Fitting a nanobody to a bacterial dehydratase

A surface made of both strand and helix poses a mixed chemical problem. Backbone groups, hydrocarbon side chains and polar amides lie close together, and a binder must cover them in a way that repays the loss of their water. Such is this site on hydroxymyristoyl-ACP dehydratase from Bacteroidales. All structures and effects described here come from computation, not from experiment.

Target sequence: MRKVPIIHGEGILNLIPQRPPIVMVGSFCGIEGNCSYSALTITADNIFCQGDELQEAGIIEHIAQSAAARIGYLYLQKNEPVPLGFIGSVDKLILHRLPKVGQELFTEITIIQEVFDITLISACVSAAEEMIAECRMKIFLDKK

Starting nanobody sequence: EVQLVESGGGLVQAGGSLRLSCVASGIPPSLLNVAWYRQPPGNERDWVATIIGDSVVYADSVKGRFTVSRDNAKNTLYLQMNSLEPEDTATYYCWDVDRDIWGQGTLVTVSS

Modelled complex:
């Protein structure tokens, strides 16, 4: 699990199309093989929080933006324009617990399969070395 | 063995300028993806800037004052630091983010 940011803070806007107030990735920590790593610190003003807990919709958005950040990073490495991506489906979601304000999420995105313009990924989200959530997600890339 | 060596640190007055170099050895000339970090005395390392391909991303605290550039023929990256402030005092490190290799650091001291 890589946790040292390669790109952090406002620099994330170079990797993903989302903008404030819906930026749900704080750091991109790199790629090893078919895995990528990202992080987010949960703040009290996060729009997906109810009370002191980040809700399921915020976790799904964080996973989606983490996958987008991986794609954006690969395209920056190639000196190519970052393509738009769209979520096709979220499958096999398991939510172990809702994370709390002040915690830092660490997320691993694994590429399972690429067929035509569809990429199947799995995601594992943890905080304080405990599992928060996991799922599979299909992503469509618009390369034109 | 691939190694990164930072150089160009030293003592400079506030408002001054300094150029740091990061030289990669042990590999043929190539496009390096590098992050610059700094560690102020008694504090943790802070991200400064990252160059990926032709794109450079800066921390807010250094935007407009620091510039990253490269000379791929020499496997060298540069960090040009202008309008230096005492808060910029730190050991500066370069990090090859693809190979996960850090340099040893070069000390920059900015006096008031």
């Amino acid at each position: 699990m890589r946790k040292v940011p390669i790109i952090h803070g406002e620099g994330i806007l170079n990797l993903i199309p989302q903008r404030p107030p819906i930026v749900m990735v704080g750091s991109f920590c790199g790629i090893e093989g078919n895995c990528s790593y990202s992080a987010l610190t949960i703040t009290a003003d996060n729009i997906f929080c109810q009370g002191d807990e980040l809700q399921e919709a915020g976790i799904i958005e964080h996973i989606a933006q983490s996958a987008a950040a991986r794609i954006g990073y690969l395209y920056l490495q190639k000196n190519e324009p970052v393509p738009l991506g769209f979520i096709g489906s979220v499958d096999k979601l398991i939510l172990h617990r809702l994370p709390k304000v002040g915690q830092e999420l660490f997320t691993e995105i694994t590429i399972i399969q690429e067929v035509f313009d569809i990429t199947l990924i799995s995601a594992c989200v943890s905080a304080a070395e405990e599992m928060i959530a996991e799922c599979r997600m299909k992503i469509f890339l618009d390369k034109k | 063995e691939v190694q990164l060596v930072e150089s160009g640190g030293g003592l400079v007055q506030a408002g001054g300028s300094l150029r740091l170099s990061c030289v990669a050895s042990g590999i043929p000339p190539s496009l390096l993806n590098v992050a610059w970090y700094r560690q102020p005395p008694g504090n943790e390392r802070d991200w400064v800037a990252t160059i990926i391909g032709d794109s450079v991303v800066y921390a807010d605290s250094v935007k407009g004052r620091f510039t990253v550039s490269r000379d791929n023929a020499k496997n060298t990256l540069y960090l040009q630091m202008n309008s230096l402030e005492p808060e910029d005092t730190a050991t500066y490190y370069c990090w090859d983010v693809d190979r996960d290799i850090w340099g040893q650091g070069t000390l920059v001291t900015v006096s008031s």

Residues are numbered sequentially along each chain, not by an antibody scheme. Each mutant is compared with the current lead, initially the starting nanobody.

The first mutant, Trp95→Leu in the binder's CDR3, is predicted to bind far more weakly. Tryptophan lies against target Val4, Pro5 and Ile6, whereas the leucine mutant cannot be placed reliably on the target. Leucine is also hydrophobic, so the loss may reflect the broad surface that only the larger ring supplies.

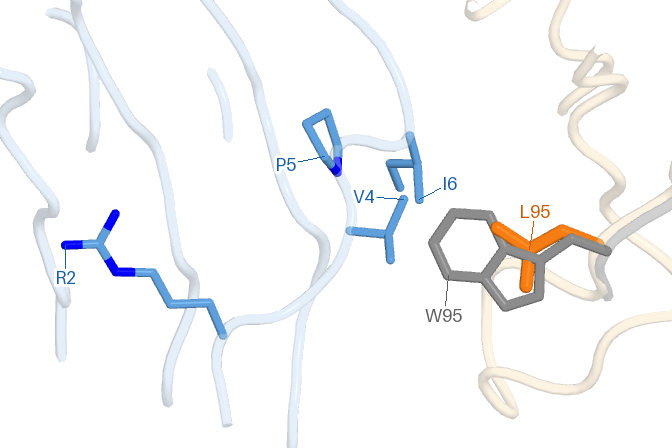
Trp95→Leu beside target Arg2, Val4, Pro5 and Ile6, with the old side chain in gray, the new one in orange and target residues in blue. Only one of the repeated predictions is pictured each time, with dashes for its possible hydrogen bonds; the description keeps to bonds found in a majority of the models.

Asp98→Asn, also in CDR3, ranks far lower. Aspartate forms a hydrogen bond with target Gln77, and with asparagine no dependable complex emerges. The two side chains are nearly the same size, which suggests that the charge or the hydrogen-bond accepting ability of the carboxylate matters.

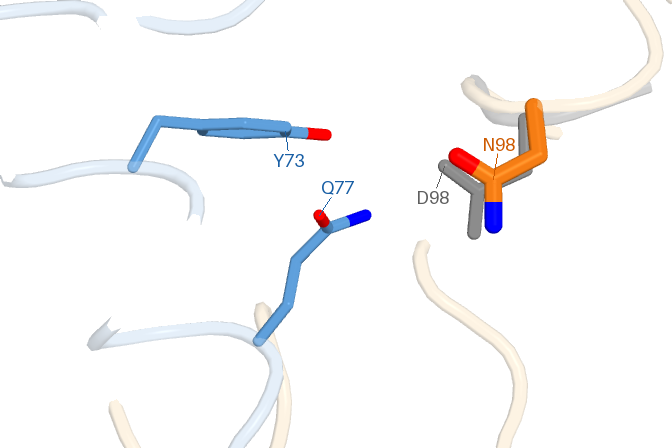
Asp98→Asn, overlaid on the earlier design's pose, near target Tyr73 and Gln77.

For Asn33→Ile in CDR1, the predicted effect is neutral. Asparagine only grazes target Gln77, while isoleucine rests against it. Elsewhere there are gains and losses: for example, binder Ile52 reaches target Ile7, but binder Trp102 leaves target Val4. These changes appear to cancel, and the substitution is not kept.

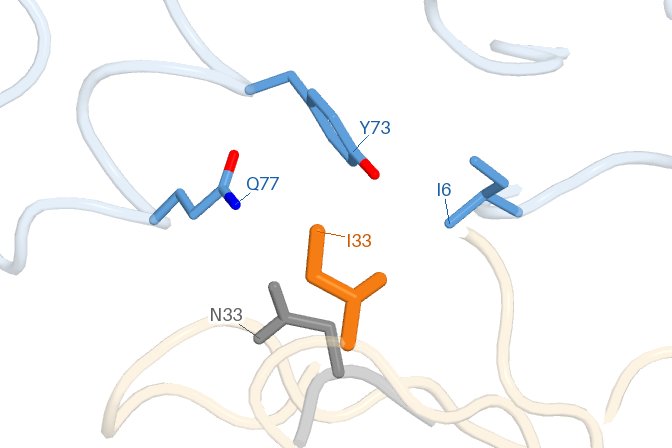
Asn33→Ile with target Ile6, Tyr73 and Gln77.

Trp95→Asp is expected to reduce affinity sharply. In place of the ring's contacts with target Val4, Pro5 and Ile6, there is no trustworthy binding arrangement. A small charged group is a poor match for hydrocarbon, but since leucine also fails, loss of the large ring is the simpler shared explanation.

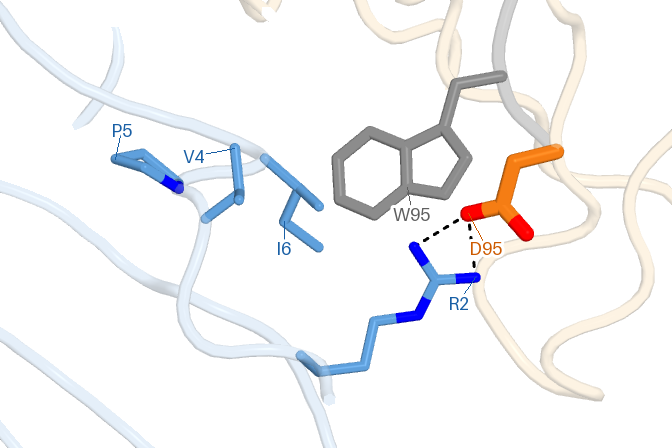
Trp95→Asp with target Arg2, Val4, Pro5 and Ile6.

In CDR2, Val57→His has a strongly negative predicted effect. Valine sits against Gly11 and Asn14 in a target helix, and the histidine mutant has no reliable placement. Glycine lets a partner approach the helix backbone closely, and a rigid, polar ring may fit that space badly.

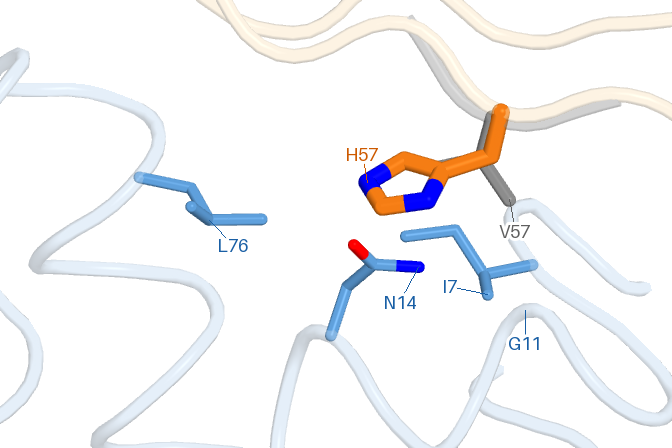
Val57→His, overlaid on the earlier design's pose, near target Ile7, Gly11, Asn14 and Leu76.

With Val57→Ile, the nanobody is predicted to bind more tightly. Isoleucine preserves the contacts with target Gly11 and Asn14 and also reaches target Ile7. It retains valine's branching next to the backbone while adding one carbon, which probably extends the hydrophobic contact without disturbing the fit. This mutant becomes the current lead.

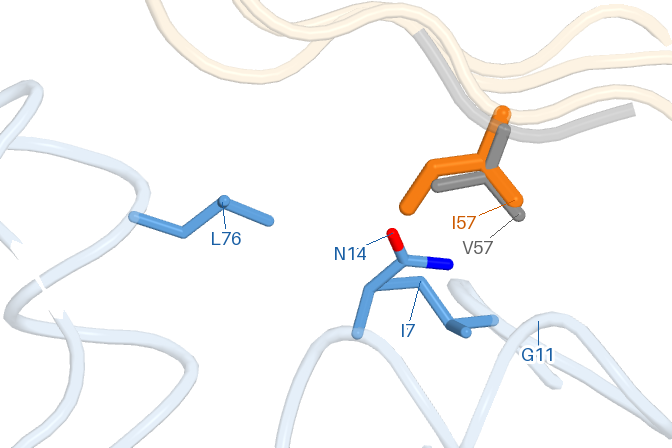
Val57→Ile with target Ile7, Gly11, Asn14 and Leu76.

Asn33→Asp ranks far below the new lead. The original amide only brushes target Gln77, yet the aspartate mutant yields no credible complex. So slight a contact does not explain the result, although placing a charge where water is partly excluded could be costly.

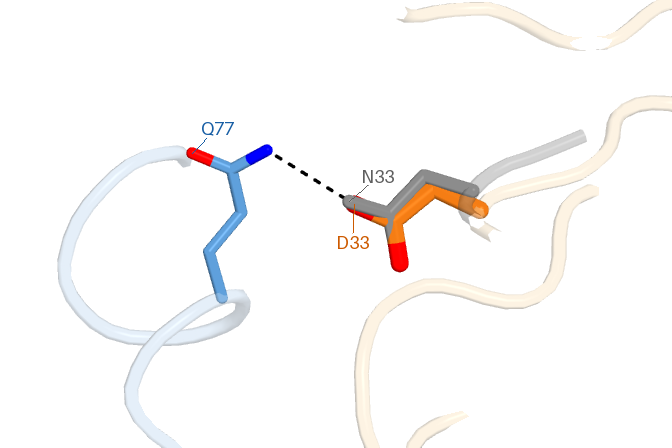
Asn33→Asp beside target Gln77.

The CDR3 substitution Val97→Pro is expected to reduce affinity. Valine touches target Ile6 and makes a backbone hydrogen bond to target Arg2. Proline keeps the Ile6 contact but loses the bond, and new contacts from binder Trp47 and Ile52 to target Ile7 do not compensate. Proline lacks a backbone NH and restricts the chain's shape, either of which could account for the loss.

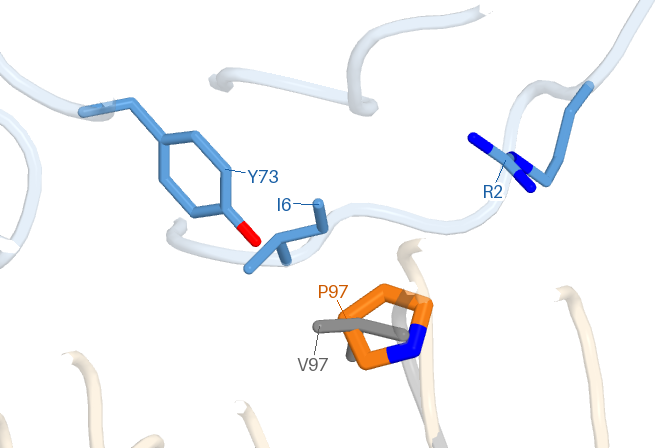
Val97→Pro with target Arg2, Ile6 and Tyr73.

Gly53→Leu in CDR2 gives a mutant predicted to bind much more weakly. Glycine lies just within reach of target Leu76, Gln77 and Asn79, and with leucine the binder's position becomes uncertain. There may be no room for a side chain, or the loop may need a backbone shape that glycine adopts most easily.

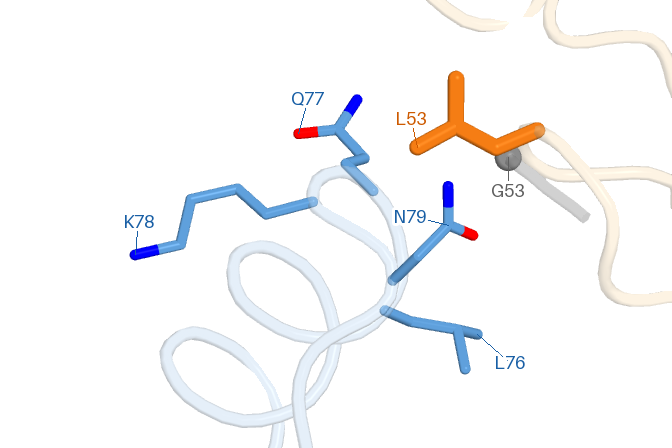
Gly53→Leu, overlaid on the earlier design's pose, near target Leu76, Gln77, Lys78 and Asn79.

The predicted effect of Ile57→Asn is strongly negative. Asparagine still meets target Gly11 but loses Ile7 and Asn14, and the backbone bond from binder Val97 to target Arg2 disappears. Binder Tyr37 and Ser55 gain hydrogen bonds to target His8 and Asn14, respectively, and binder Lys63 gains a salt bridge to target Glu10. These polar additions apparently cannot replace a well-fitted nonpolar side chain.

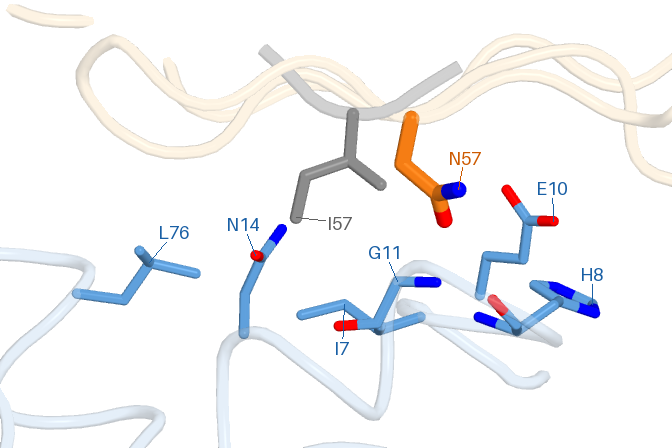
Ile57→Asn with target Ile7, His8, Glu10, Gly11, Asn14 and Leu76.

Gly53→Trp ranks far lower than the current lead. Glycine's glancing approach to target Leu76, Gln77 and Asn79 gives way to a complex that cannot be modelled with confidence. As with leucine, crowding or loop strain is plausible, and two bulky replacements cannot distinguish between them.

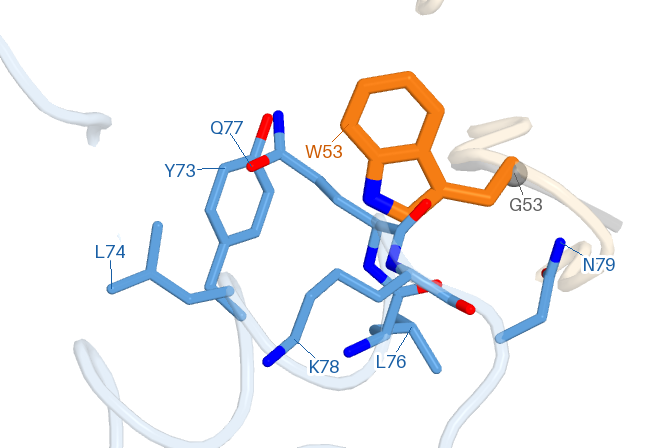
Gly53→Trp, overlaid on the earlier design's pose, near target Tyr73, Leu76, Gln77 and Asn79.

Ile57→Thr is expected to reduce affinity greatly. Of isoleucine's target partners, threonine retains only Gly11. The same polar interactions appear elsewhere as with asparagine, while binder Trp95 loses target Pro5 and binder Val97 loses its bond to target Arg2. Threonine is branched like valine and isoleucine, so shape without nonpolar character seems insufficient.

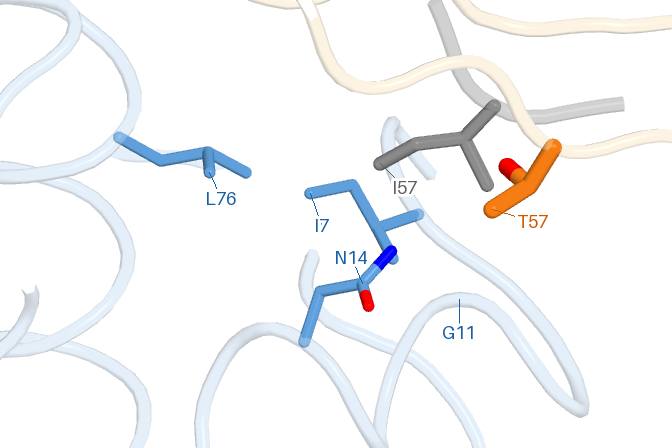
Ile57→Thr with target Ile7, Gly11, Asn14 and Leu76.

For Pro29→Leu in CDR1, the predicted effect is positive. Neither residue makes a persistent contact with the target, so the benefit is presumably indirect. Binder Asn33 now forms a hydrogen bond with target Tyr73 and settles against Gln77, and binder Trp47 reaches target Ile7, although binder Thr50 loses its packing against target Ile6. Removing proline may let the loop adjust. Leu29 joins Ile57 in the current lead.

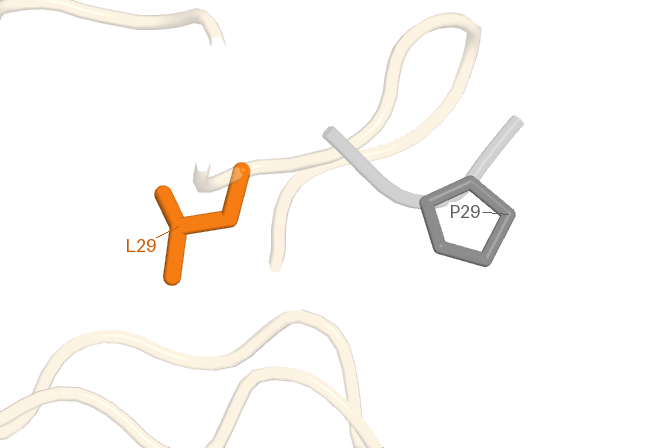
Pro29→Leu, with the old binder overlaid on the new pose and no target residue close enough to be drawn.

The Ile57→Met mutant is predicted to bind more weakly. Methionine keeps target Ile7, Gly11 and Asn14 and extends to Leu76. Binder Thr50 regains its packing against target Ile6, and binder Lys63 pairs with target Glu10. However, binder Asn33 loses target Tyr73 and Gln77, and binder Ile52 loses target Ile7. The longer, more flexible chain may gain its reach at the expense of the surrounding fit.

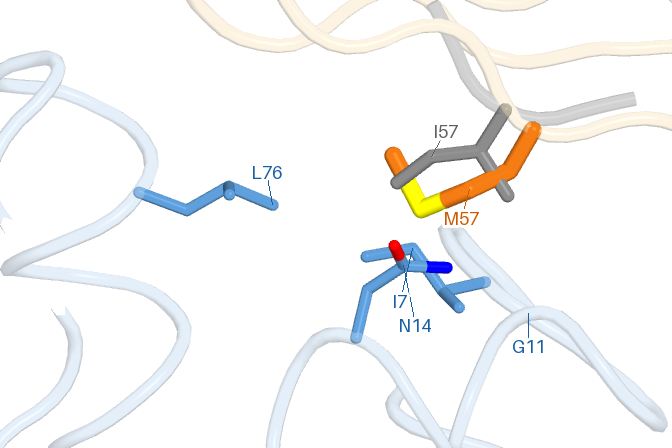
Ile57→Met with target Ile7, Gly11, Asn14 and Leu76.

Thr50→Ser in CDR2 leaves the ranking essentially unchanged. Both residues form a hydrogen bond to the backbone of target Ile6, suggesting that the hydroxyl matters more than threonine's methyl group. Binder Asn33 loses its bond to target Tyr73 and binder Ile52 loses target Ile7, with no clear penalty. The lead keeps threonine.

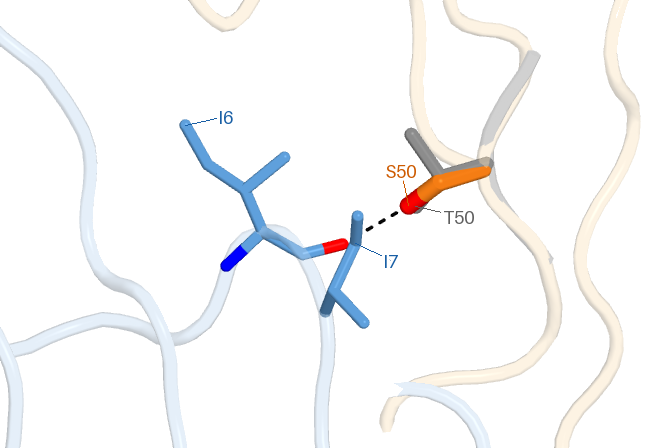
Thr50→Ser with target Ile6 and Ile7.

Val97→Pro, now made in the lead that carries Leu29, ranks lower. Once again the contact with target Ile6 survives and the backbone bond to target Arg2 is lost. Binder Ser55 also leaves target Leu76. The same result in two backgrounds strengthens the inference that this backbone interaction is useful.

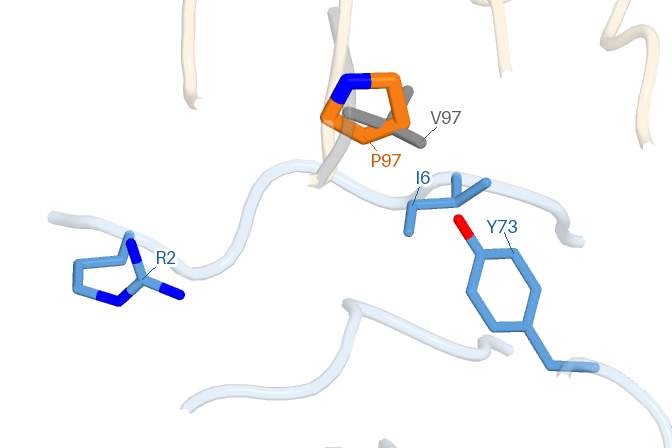
Val97→Pro near target Arg2, Ile6 and Tyr73.

The best design overall is Pro29→Leu + Val57→Ile, which ranks far higher than the starting nanobody and has a confidently predicted interface.

Final sequence: EVQLVESGGGLVQAGGSLRLSCVASGIPLSLLNVAWYRQPPGNERDWVATIIGDSVIYADSVKGRFTVSRDNAKNTLYLQMNSLEPEDTATYYCWDVDRDIWGQGTLVTVSS

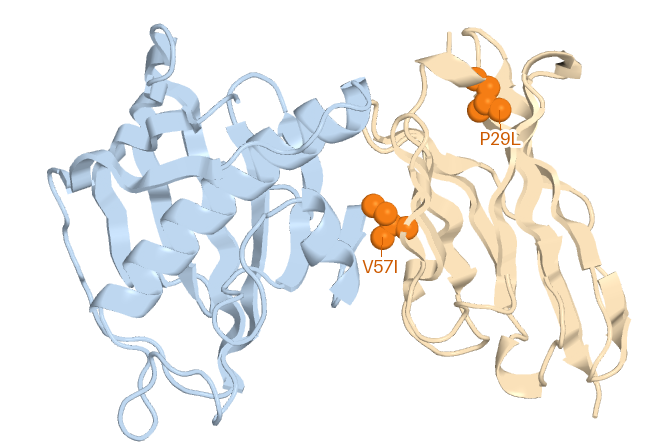
The whole final complex, with the target in pale blue, the binder in pale orange and the side chains that differ from the start as orange spheres.

The predictions favor a binder that covers the target's N-terminal stretch with large aromatic groups while bonding to its backbone. Binder Trp95 spans target Val4, Pro5 and Ile6, supported by the framework rings of Tyr37, Trp47 and Trp102. Binder Tyr37 bonds to the backbone of target Pro5, and binder Trp47 and Thr50 to that of target Ile6, with serine serving about equally at position 50. Binder Val97 adds a bond from its own backbone to target Arg2.

Against the helices, the predictions favor branched hydrocarbon with polar partners nearby. Isoleucine is the best residue tried at binder position 57, and binder Ile52 lies among target Ile7, Tyr73, Leu76 and Gln77. Binder Asp54 bonds to target Asn79, while binder Asn33 and Asp98 bond to target Tyr73, the aspartate having shifted from Gln77. Away from the contact surface, leucine is preferred to proline at binder position 29. The binder changes that the predictions disfavor are smaller side chains at 95, polar residues or methionine at 57, bulk at 53, proline at 97, a negative charge at 33 and replacement of the carboxylate by an amide at 98.